# Mutating an antibody Fv against a GGDEF domain-containing protein

The target was a bacterial GGDEF domain-containing protein (residues unprefixed): MVTGDQLLKEIGGRLTGLLRQNDTVARLGGDEFVVLLSEIGKMDNAGEVAKKIIKAIAEPFVYTGHRINSSTSIGIAMYPEDGEDTEKMLKNADAAMYYAKSQGRSNYQFFANVQEI

The starting Fv (heavy chain H:, light chain L:, each numbered sequentially) was: VH: DVQLQESGPSLVKPSQTLSLTCSVTGDSITNDDWSWIRKFPGNRLEYMGYVTQSGIAFYNPSLKSRISITRDTSKNQYYLDLNSVTTEDTATYYCANLDLSYWGQGTLVTVSA VL: DIVLTQSPATLSVTPGNSVSLSCRASQSVVKLLHWYQQKSHESPRLLIKFVKKLESGIPSRFSGSGSGTDFTLSINSVETEDFGMYFCQQWADRTATFGGGTKLEIK

Modelled complex:
């Protein structure tokens, strides 16, 4: 559907607008995005960015006179605790995202939360 | 209460497309992600894939070239299409939500010449 | 490819006795392991999420344990309604693999 493709472009724009110059946004495919936060250091800082992303994505999107609401669930992996390479980091972030969906959606979870279940 | 019901043919010939419908009542399909699972003779379960709240689908890699999962929010239904079936696709097909906490009753589809 | 191996394939038990069902993963699934029951002519029923979280309406005689690659479903004092198939499932990746199942039957 044309509306779905336009929503994904809007989401990408909102993500890019929230992030610092040395942070990266990439689309993995479908409705999934990856955000790399350089020099974040602490879990609390990653949590604050996740909160901002959730709030920004929750803002309504209007396209051709139609109001579209959306939401997101976020999984967070911390380097190096949650993996020392890209493949492991992405796998663990994906697992945390699944956990976030199971905990009520529209929230975020660290991979450490999955380990401490 | 959320209820799911599969519908579609019970017999499909090899090389044809298997098409099933899941009708959801008690909630809008835009409020969850929705899955297809199948159970083969001999009690093996296979997770086939799901469609998200935004209408984007994700597929088990073993089925990716043959499977399509779509939805129609105006009918509150989502669909399974499995192309180029063989007798090895004979199974009971279930629809369910992402958490697999709600399941349809299942529908047996036999693929036979 | 994460493979879940359930053992034994069949377990015969007299009602009133306790049993344990095993699920082994070919690689770590951390705690992303769920248990389902399927009785004859019924759809699967979710029993336990995340190794040990009992779903609403599931009797307390069911419990789960384990972590990483080695998981157990325990049924304390088996009742006649408990006979059927039991499956584990992982969600450490999106293949969401099921185990091959254990059939719990009356001795």
């Amino acid at each position: 559907m044309v509306t779905g493709d336009q929503l994904l472009k809007e989401i990408g724009g909102r993500l890019t607008g929230l992030l610092r110059q040395n942070d990266t946004v990439a689309r993995l495919g479908g409705d999934e995005f990856v955000v790399l936060l350089s020099e974040i250091g602490k879990m609390d800082n990653a949590g604050e960015v996740a909160k901002k992303i959730i709030k920004a994505i929750a803002e309504p999107f209007v396209y051709t006179g139609h109001r579209i609401n959306s939401s997101t669930s976020i999984g967070i992996a911390m380097y190096p605790e949650d993996g020392e390479d890209t493949e492991k980091m992405l796998k663990n972030a994906d697992a945390a995202m699944y956990y976030a969906k199971s905990q009520g959606r529209s929230n975020y979870q660290f991979f450490a939360n999955v380990q401490e279940i | 209460d959320v209820q799911l019901q599969e519908s579609g043919p019970s017999l499909v010939k090899p090389s044809q497309t298997l098409s099933l419908t899941c009708s959801v009542t008690g909630d809008s399909i835009t409020n969850d992600d929705w899955s297809w699972i199948r159970k083969f003779p001999g009690n093996r379960l296979e997770y086939m894939g799901y469609v998200t709240q935004s209408g984007i689908a994700f597929y088990n890699p073993s089925l990716k070239s043959r499977i399509s999962i779509t939805r129609d929010t105006s009918k509150n239904q989502y669909y399974l299409d499995l192309n180029s079936v063989t007798t090895e696709d004979t199974a009971t097909y279930y629809c369910a939500n992402l958490d697999l906490s709600y399941w349809g009753q299942g529908t047996l589809v036999t693929v036979s010449a | 490819d994460i493979v879940l191996t359930q053992s034994p394939a069949t377990l015969s038990v007299t009602p009133g006795n306790s049993v344990s069902l095993s699920c082994r993963a070919s690689q770590s699934v951390v705690k992303l392991l769920h248990w389902y029951q399927q009785k004859s002519h019924e759809s699967p029923r979710l029993l336990i999420k995340f190794v040990k979280k009992l779903e609403s309406g599931i009797p307390s005689r069911f419990s789960g344990s384990g972590s990483g690659t080695d998981f157990t479903l325990s049924i304390n004092s088996v009742e006649t309604e408990d006979f059927g198939m039991y499956f584990c499932q992982q969600w450490a990746d999106r293949t969401a693999t099921f185990g091959g199942g254990t059939k719990l039957e009356i001795k």

Every structure and binding verdict here came from prediction, not measurement.

## Candidate 1: H:I56S + H:L98F

The predicted effect of H:I56S + H:L98F on binding was positive. In CDR-H2, serine kept isoleucine's packing against G30 and D31 and added a hydrogen bond to the D31 backbone. In CDR-H3, leucine had only grazed K101 and R105, whereas the larger phenylalanine lay against Y98 and K101. Either change could have helped, and the pair became the reference.

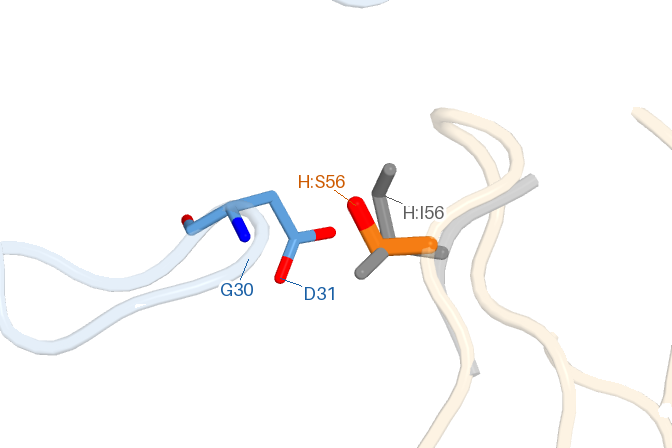
H:I56S beside G30 and D31, with the old side chain gray, the new one orange and target residues blue. These views use one predicted model apiece and draw its polar contacts as dashes; the discussion ignores those that don't recur across predictions.

## Candidate 2: H:D32M + H:D33N

Once H:D32M + H:D33N was introduced, the modelled interaction weakened sharply, and the Fv could not be placed reliably. In the reference, H:D32 had no stable contact, but H:D33 formed a salt bridge with K101. Stripping CDR-H1 of negative charge near this basic patch was the likely cause.

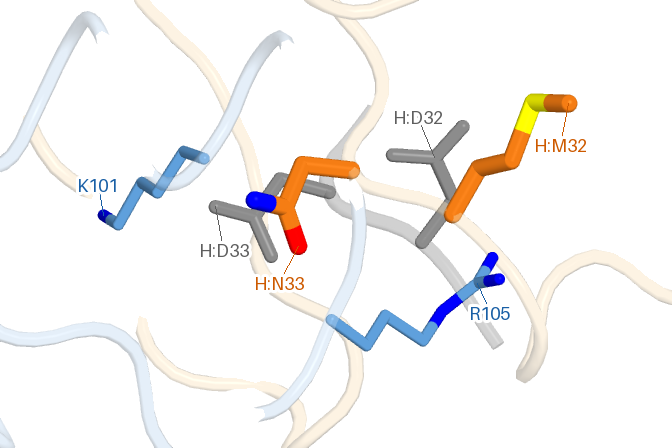
H:D32M and H:D33N with target K101 and R105.

## Candidate 3: H:S54R + H:F58Y

The H:S54R + H:F58Y candidate, set against the reference, was predicted to be a roughly equivalent binder. Arginine replaced serine's hydrogen bond to D31 with a salt bridge and reached the S71 backbone. Where phenylalanine had skimmed E32, tyrosine packed against it and hydrogen-bonded to D31. The richer contacts did not explain the flat result, and the reference stood.

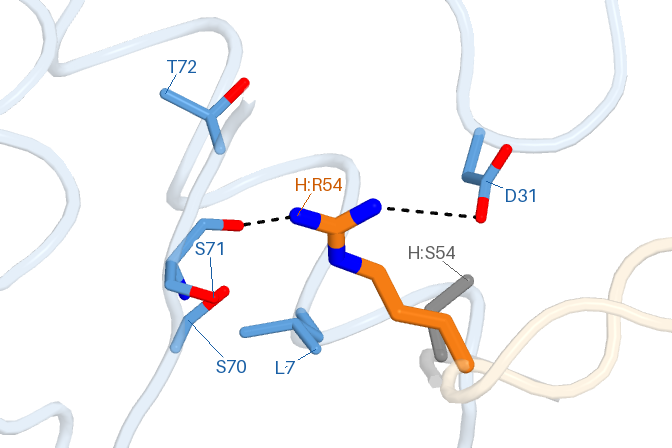
H:S54R among target L7, D31 and S71.

## Candidate 4: H:F58L + L:R94Y

The binder was changed by H:F58L + L:R94Y, and what followed for predicted binding was impairment. H:L58, like phenylalanine, hardly reached E32. In CDR-L3, L:R94 had formed salt bridges with E32 and D94, while tyrosine merely rested on D94, so lost charge pairing was a plausible cost. L:D93 gained contact with K91, but the H:S56 bond to D31 and L:F50 packing against Y98 disappeared.

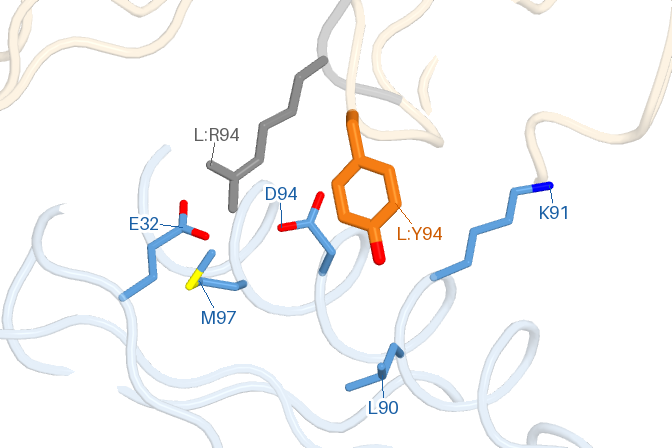
L:R94Y near target E32, K91 and D94.

## Candidate 5: H:S54R + H:F58Y + L:D93P

For H:S54R + H:F58Y + L:D93P, the computed verdict was stabilizing for binding. H:R54 again paired with D31, while touching L7 and bonding to the D31 and S71 backbones. H:Y58 hydrogen-bonded to the backbones of G29, D31 and E32. L:D93 had lacked a steady partner, whereas proline sat against D94. L:W91 gained a hydrogen bond to D94, and CDR-L1 traded several contacts.

Only the proline distinguished this from candidate 3, so it helped in this background, perhaps by stiffening CDR-L3 or removing an acid near D94. All three mutations entered the reference.

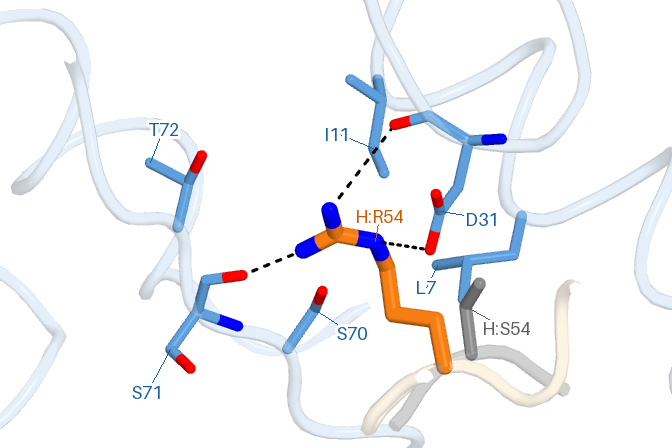
H:S54R with target L7, I11, D31 and S71.

## Candidate 6: H:R54N + L:S28G + L:R94S

The effect of H:R54N + L:S28G + L:R94S on modelled binding was negative. Asparagine still hydrogen-bonded to D31 but gave up the salt bridge and the reach to L7 and S71. L:S94 lost arginine's bridge to E32, L:G28 lost a marginal touch on K91, and L:F50 slipped off Y98 and S102. Removing two positive charges facing the acidic D31 and E32 probably contributed.

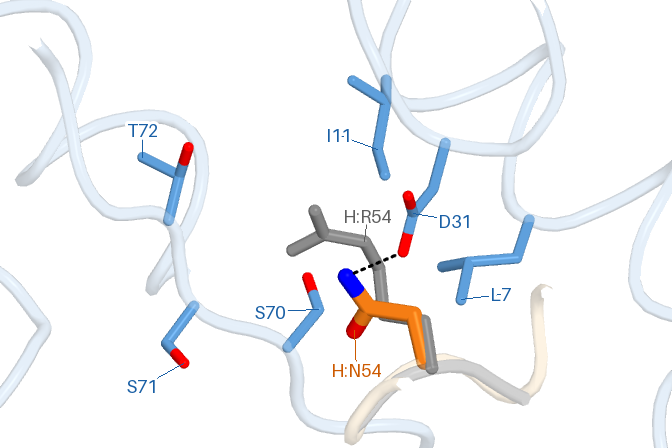
H:R54N beside target L7, D31 and S71.

## Candidate 7: H:Q53Y + L:W91V

Once H:Q53Y + L:W91V was introduced, the predicted interaction weakened. Tyrosine exchanged glutamine's hydrogen bond to R105 for packing there and bonds to S71. Valine still touched Y98 but, lacking tryptophan's ring NH, could not bond to D94. Packing of H:T52 against D31 and L:L32 against Y98 also went. The two mutations' shares could not be separated.

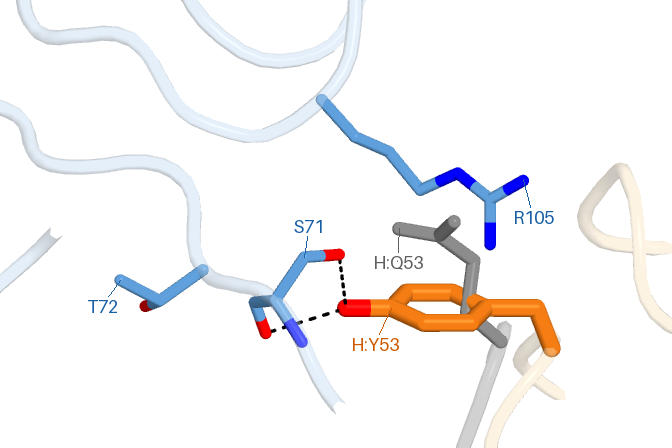
H:Q53Y with target S71, T72 and R105.

## Candidate 8: H:T52H + L:H34W

Set against the reference, H:T52H + L:H34W was predicted to be a far weaker binder, with no dependable bound structure. H:T52 had hydrogen-bonded to D31, and L:H34 to Y98. Both replacements were bulkier, suggesting that at least one of these polar sites had little room to spare.

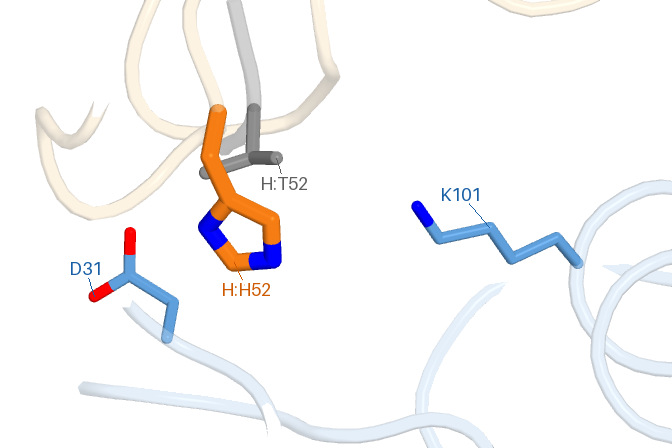
H:T52H near target D31 and K101.

## Candidate 9: H:F98G + L:W91L

The binder was changed by H:F98G + L:W91L, and a large impairment of computed binding followed. Glycine had no side chain to replace phenylalanine against Y98 and K101. Leucine kept tryptophan's contact with Y98 but not its bond to D94. R105 lost its links to H:D32, H:D33 and H:Q53, though it gained contact with H:N31. Removing both rings may have unsettled the seating around Y98.

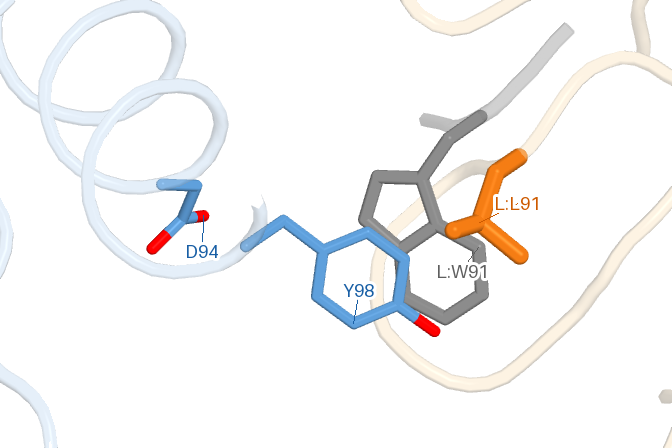
L:W91L beside target D94 and Y98.

## Candidate 10: L:L32Y + L:P93R

The predicted verdict on L:L32Y + L:P93R was strongly destabilizing for binding. L:L32 had nestled against the helical residues A95 and Y98, and L:P93 against D94. No trustworthy complex emerged, so crowding by tyrosine and loss of proline's rigidity remained conjectures.

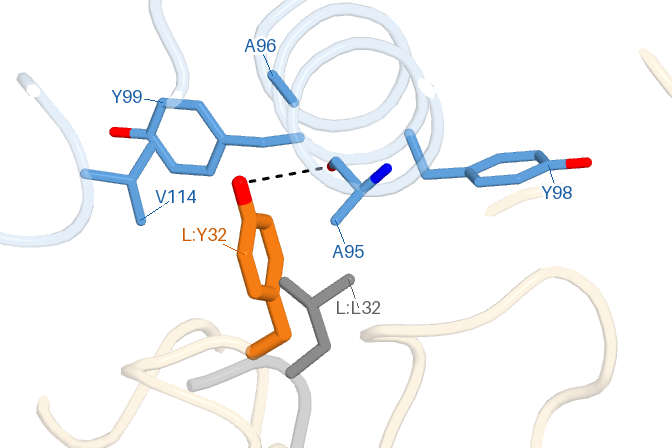
L:L32Y among target A95, Y98, Y99 and V114.

## Candidate 11: H:Q53Y + L:F50T

The expected effect of H:Q53Y + L:F50T on binding was strongly negative, and the Fv's placement became uncertain. H:Q53 had bonded to R105, while L:F50 in CDR-L2 had spanned Y98, Y99, S102 and I117, a surface too broad for threonine. H:Q53Y had allowed a defined complex in candidate 7, which cast suspicion on L:F50T without isolating it.

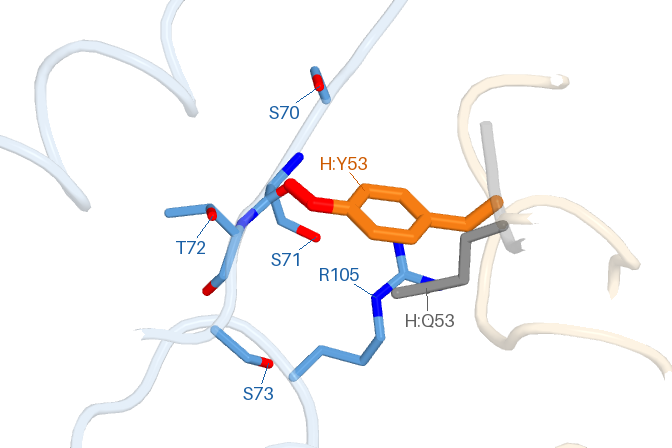
H:Q53Y near target S70, S71, T72 and R105.

## Candidate 12: H:T52V + H:Y58L + L:F50L

Once H:T52V + H:Y58L + L:F50L was introduced, the modelled interaction weakened greatly, leaving no reliable arrangement to inspect. The heavy-chain mutations removed hydroxyls from residues that had bonded to D31 and the nearby backbone, and L:F50L removed the ring lying against Y98 and Y99. Any of these losses could have mattered.

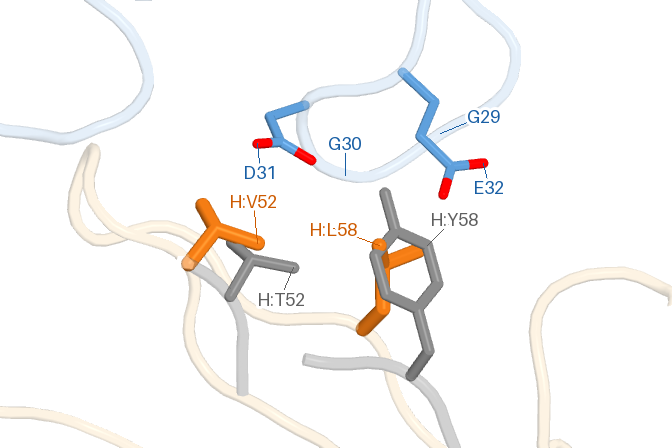
H:T52V and H:Y58L with target G29, G30, D31 and E32.

## Candidate 13: H:Q53R + H:D99E

Compared with the reference, H:Q53R + H:D99E was a weaker binder in prediction. Glutamate reached S102, where aspartate had only brushed Y98, but L:F50 lost its own contact with S102. Arginine gave up glutamine's bond to R105, and the bridges from H:D32 and H:D33 to R105 broke. A positive charge so near K101 and R105 may have been repelled.

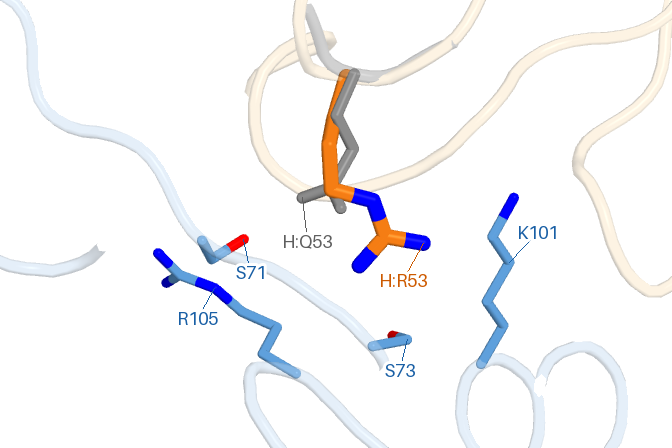
H:Q53R beside target S71, K101 and R105.

## Candidate 14: H:Q53I + H:D99L

The binder was changed by H:Q53I + H:D99L, and what followed for predicted binding was enhancement. Isoleucine only skimmed S71 and R105, so glutamine's hydrogen bond was dispensable here. Leucine turned aspartate's faint touch into packing against Y98 and S102. A nonpolar side chain plausibly suited that aromatic surface better, although neither mutation was tried alone. Both joined the reference.

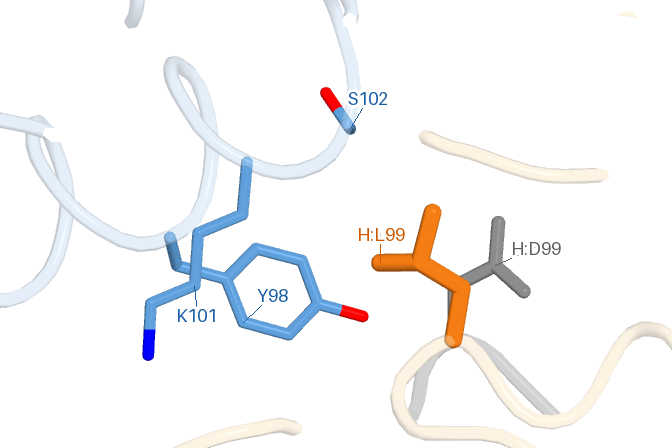
H:D99L with target Y98, K101 and S102.

## Candidate 15: L:L32Y + L:K53L

For L:L32Y + L:K53L, the computed verdict was strongly destabilizing for binding. Tyrosine kept leucine's contacts with A95 and Y98 and added Y99, F111 and V114. L:L53 touched I117 as lysine had, and L:K52 gained contacts there too. These contacts did not account for the decline, and the reference was retained.

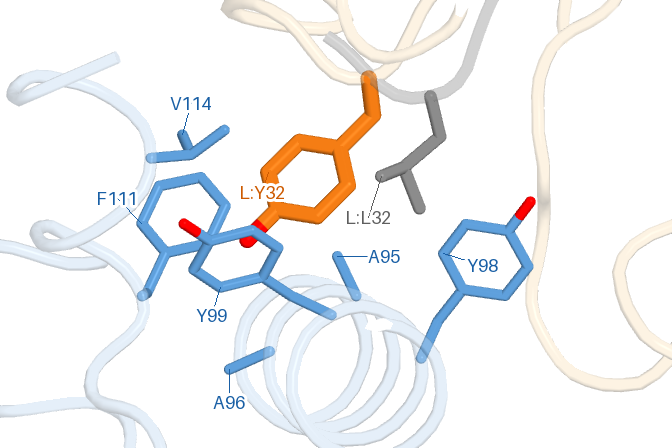
L:L32Y among target A95, Y98, Y99, F111 and V114.

## The final design and the target's preferences

Candidate 14 was the best overall and was predicted to bind far better than the start. It carried H:Q53I + H:S54R + H:I56S + H:F58Y + H:L98F + H:D99L + L:D93P.

Its sequence was: VH: DVQLQESGPSLVKPSQTLSLTCSVTGDSITNDDWSWIRKFPGNRLEYMGYVTIRGSAYYNPSLKSRISITRDTSKNQYYLDLNSVTTEDTATYYCANFLLSYWGQGTLVTVSA VL: DIVLTQSPATLSVTPGNSVSLSCRASQSVVKLLHWYQQKSHESPRLLIKFVKKLESGIPSRFSGSGSGTDFTLSINSVETEDFGMYFCQQWAPRTATFGGGTKLEIK

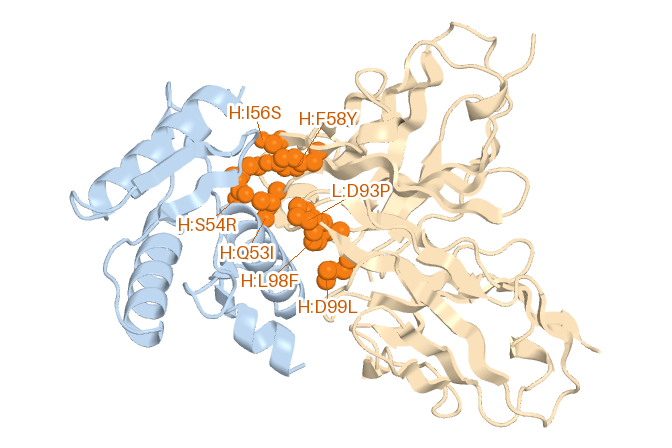
The final complex, with the target pale blue, the binder pale orange and side chains that differ from the start as orange spheres.

The predictions favored surrounding the target's helical Y98 with aromatic and nonpolar side chains: rings at H:F98, L:F50 and L:W91 and leucines at H:L99 and L:L32, with a hydrogen bond from L:H34. Along the acidic stretch from G29 to E32, they favored hydrogen-bond donors, small at H:T52 and H:S56 and longer at H:Y58. Charge was best matched patch by patch, with H:R54 facing D31, L:R94 facing E32, and H:D32 and H:D33 facing the basic K101 and R105 patch. H:R54 and H:Y58 brought a gain only alongside L:P93, which lay against D94.

The predictions disfavored candidates that removed those complementary charges, put arginine at H:53 beside R105, shrank the rings around Y98, or added bulk at L:32 or at H:52 and L:34 together. Because mutations came in groups, these position-level preferences remained inferences, and extra contacts alone did not ensure better predicted binding.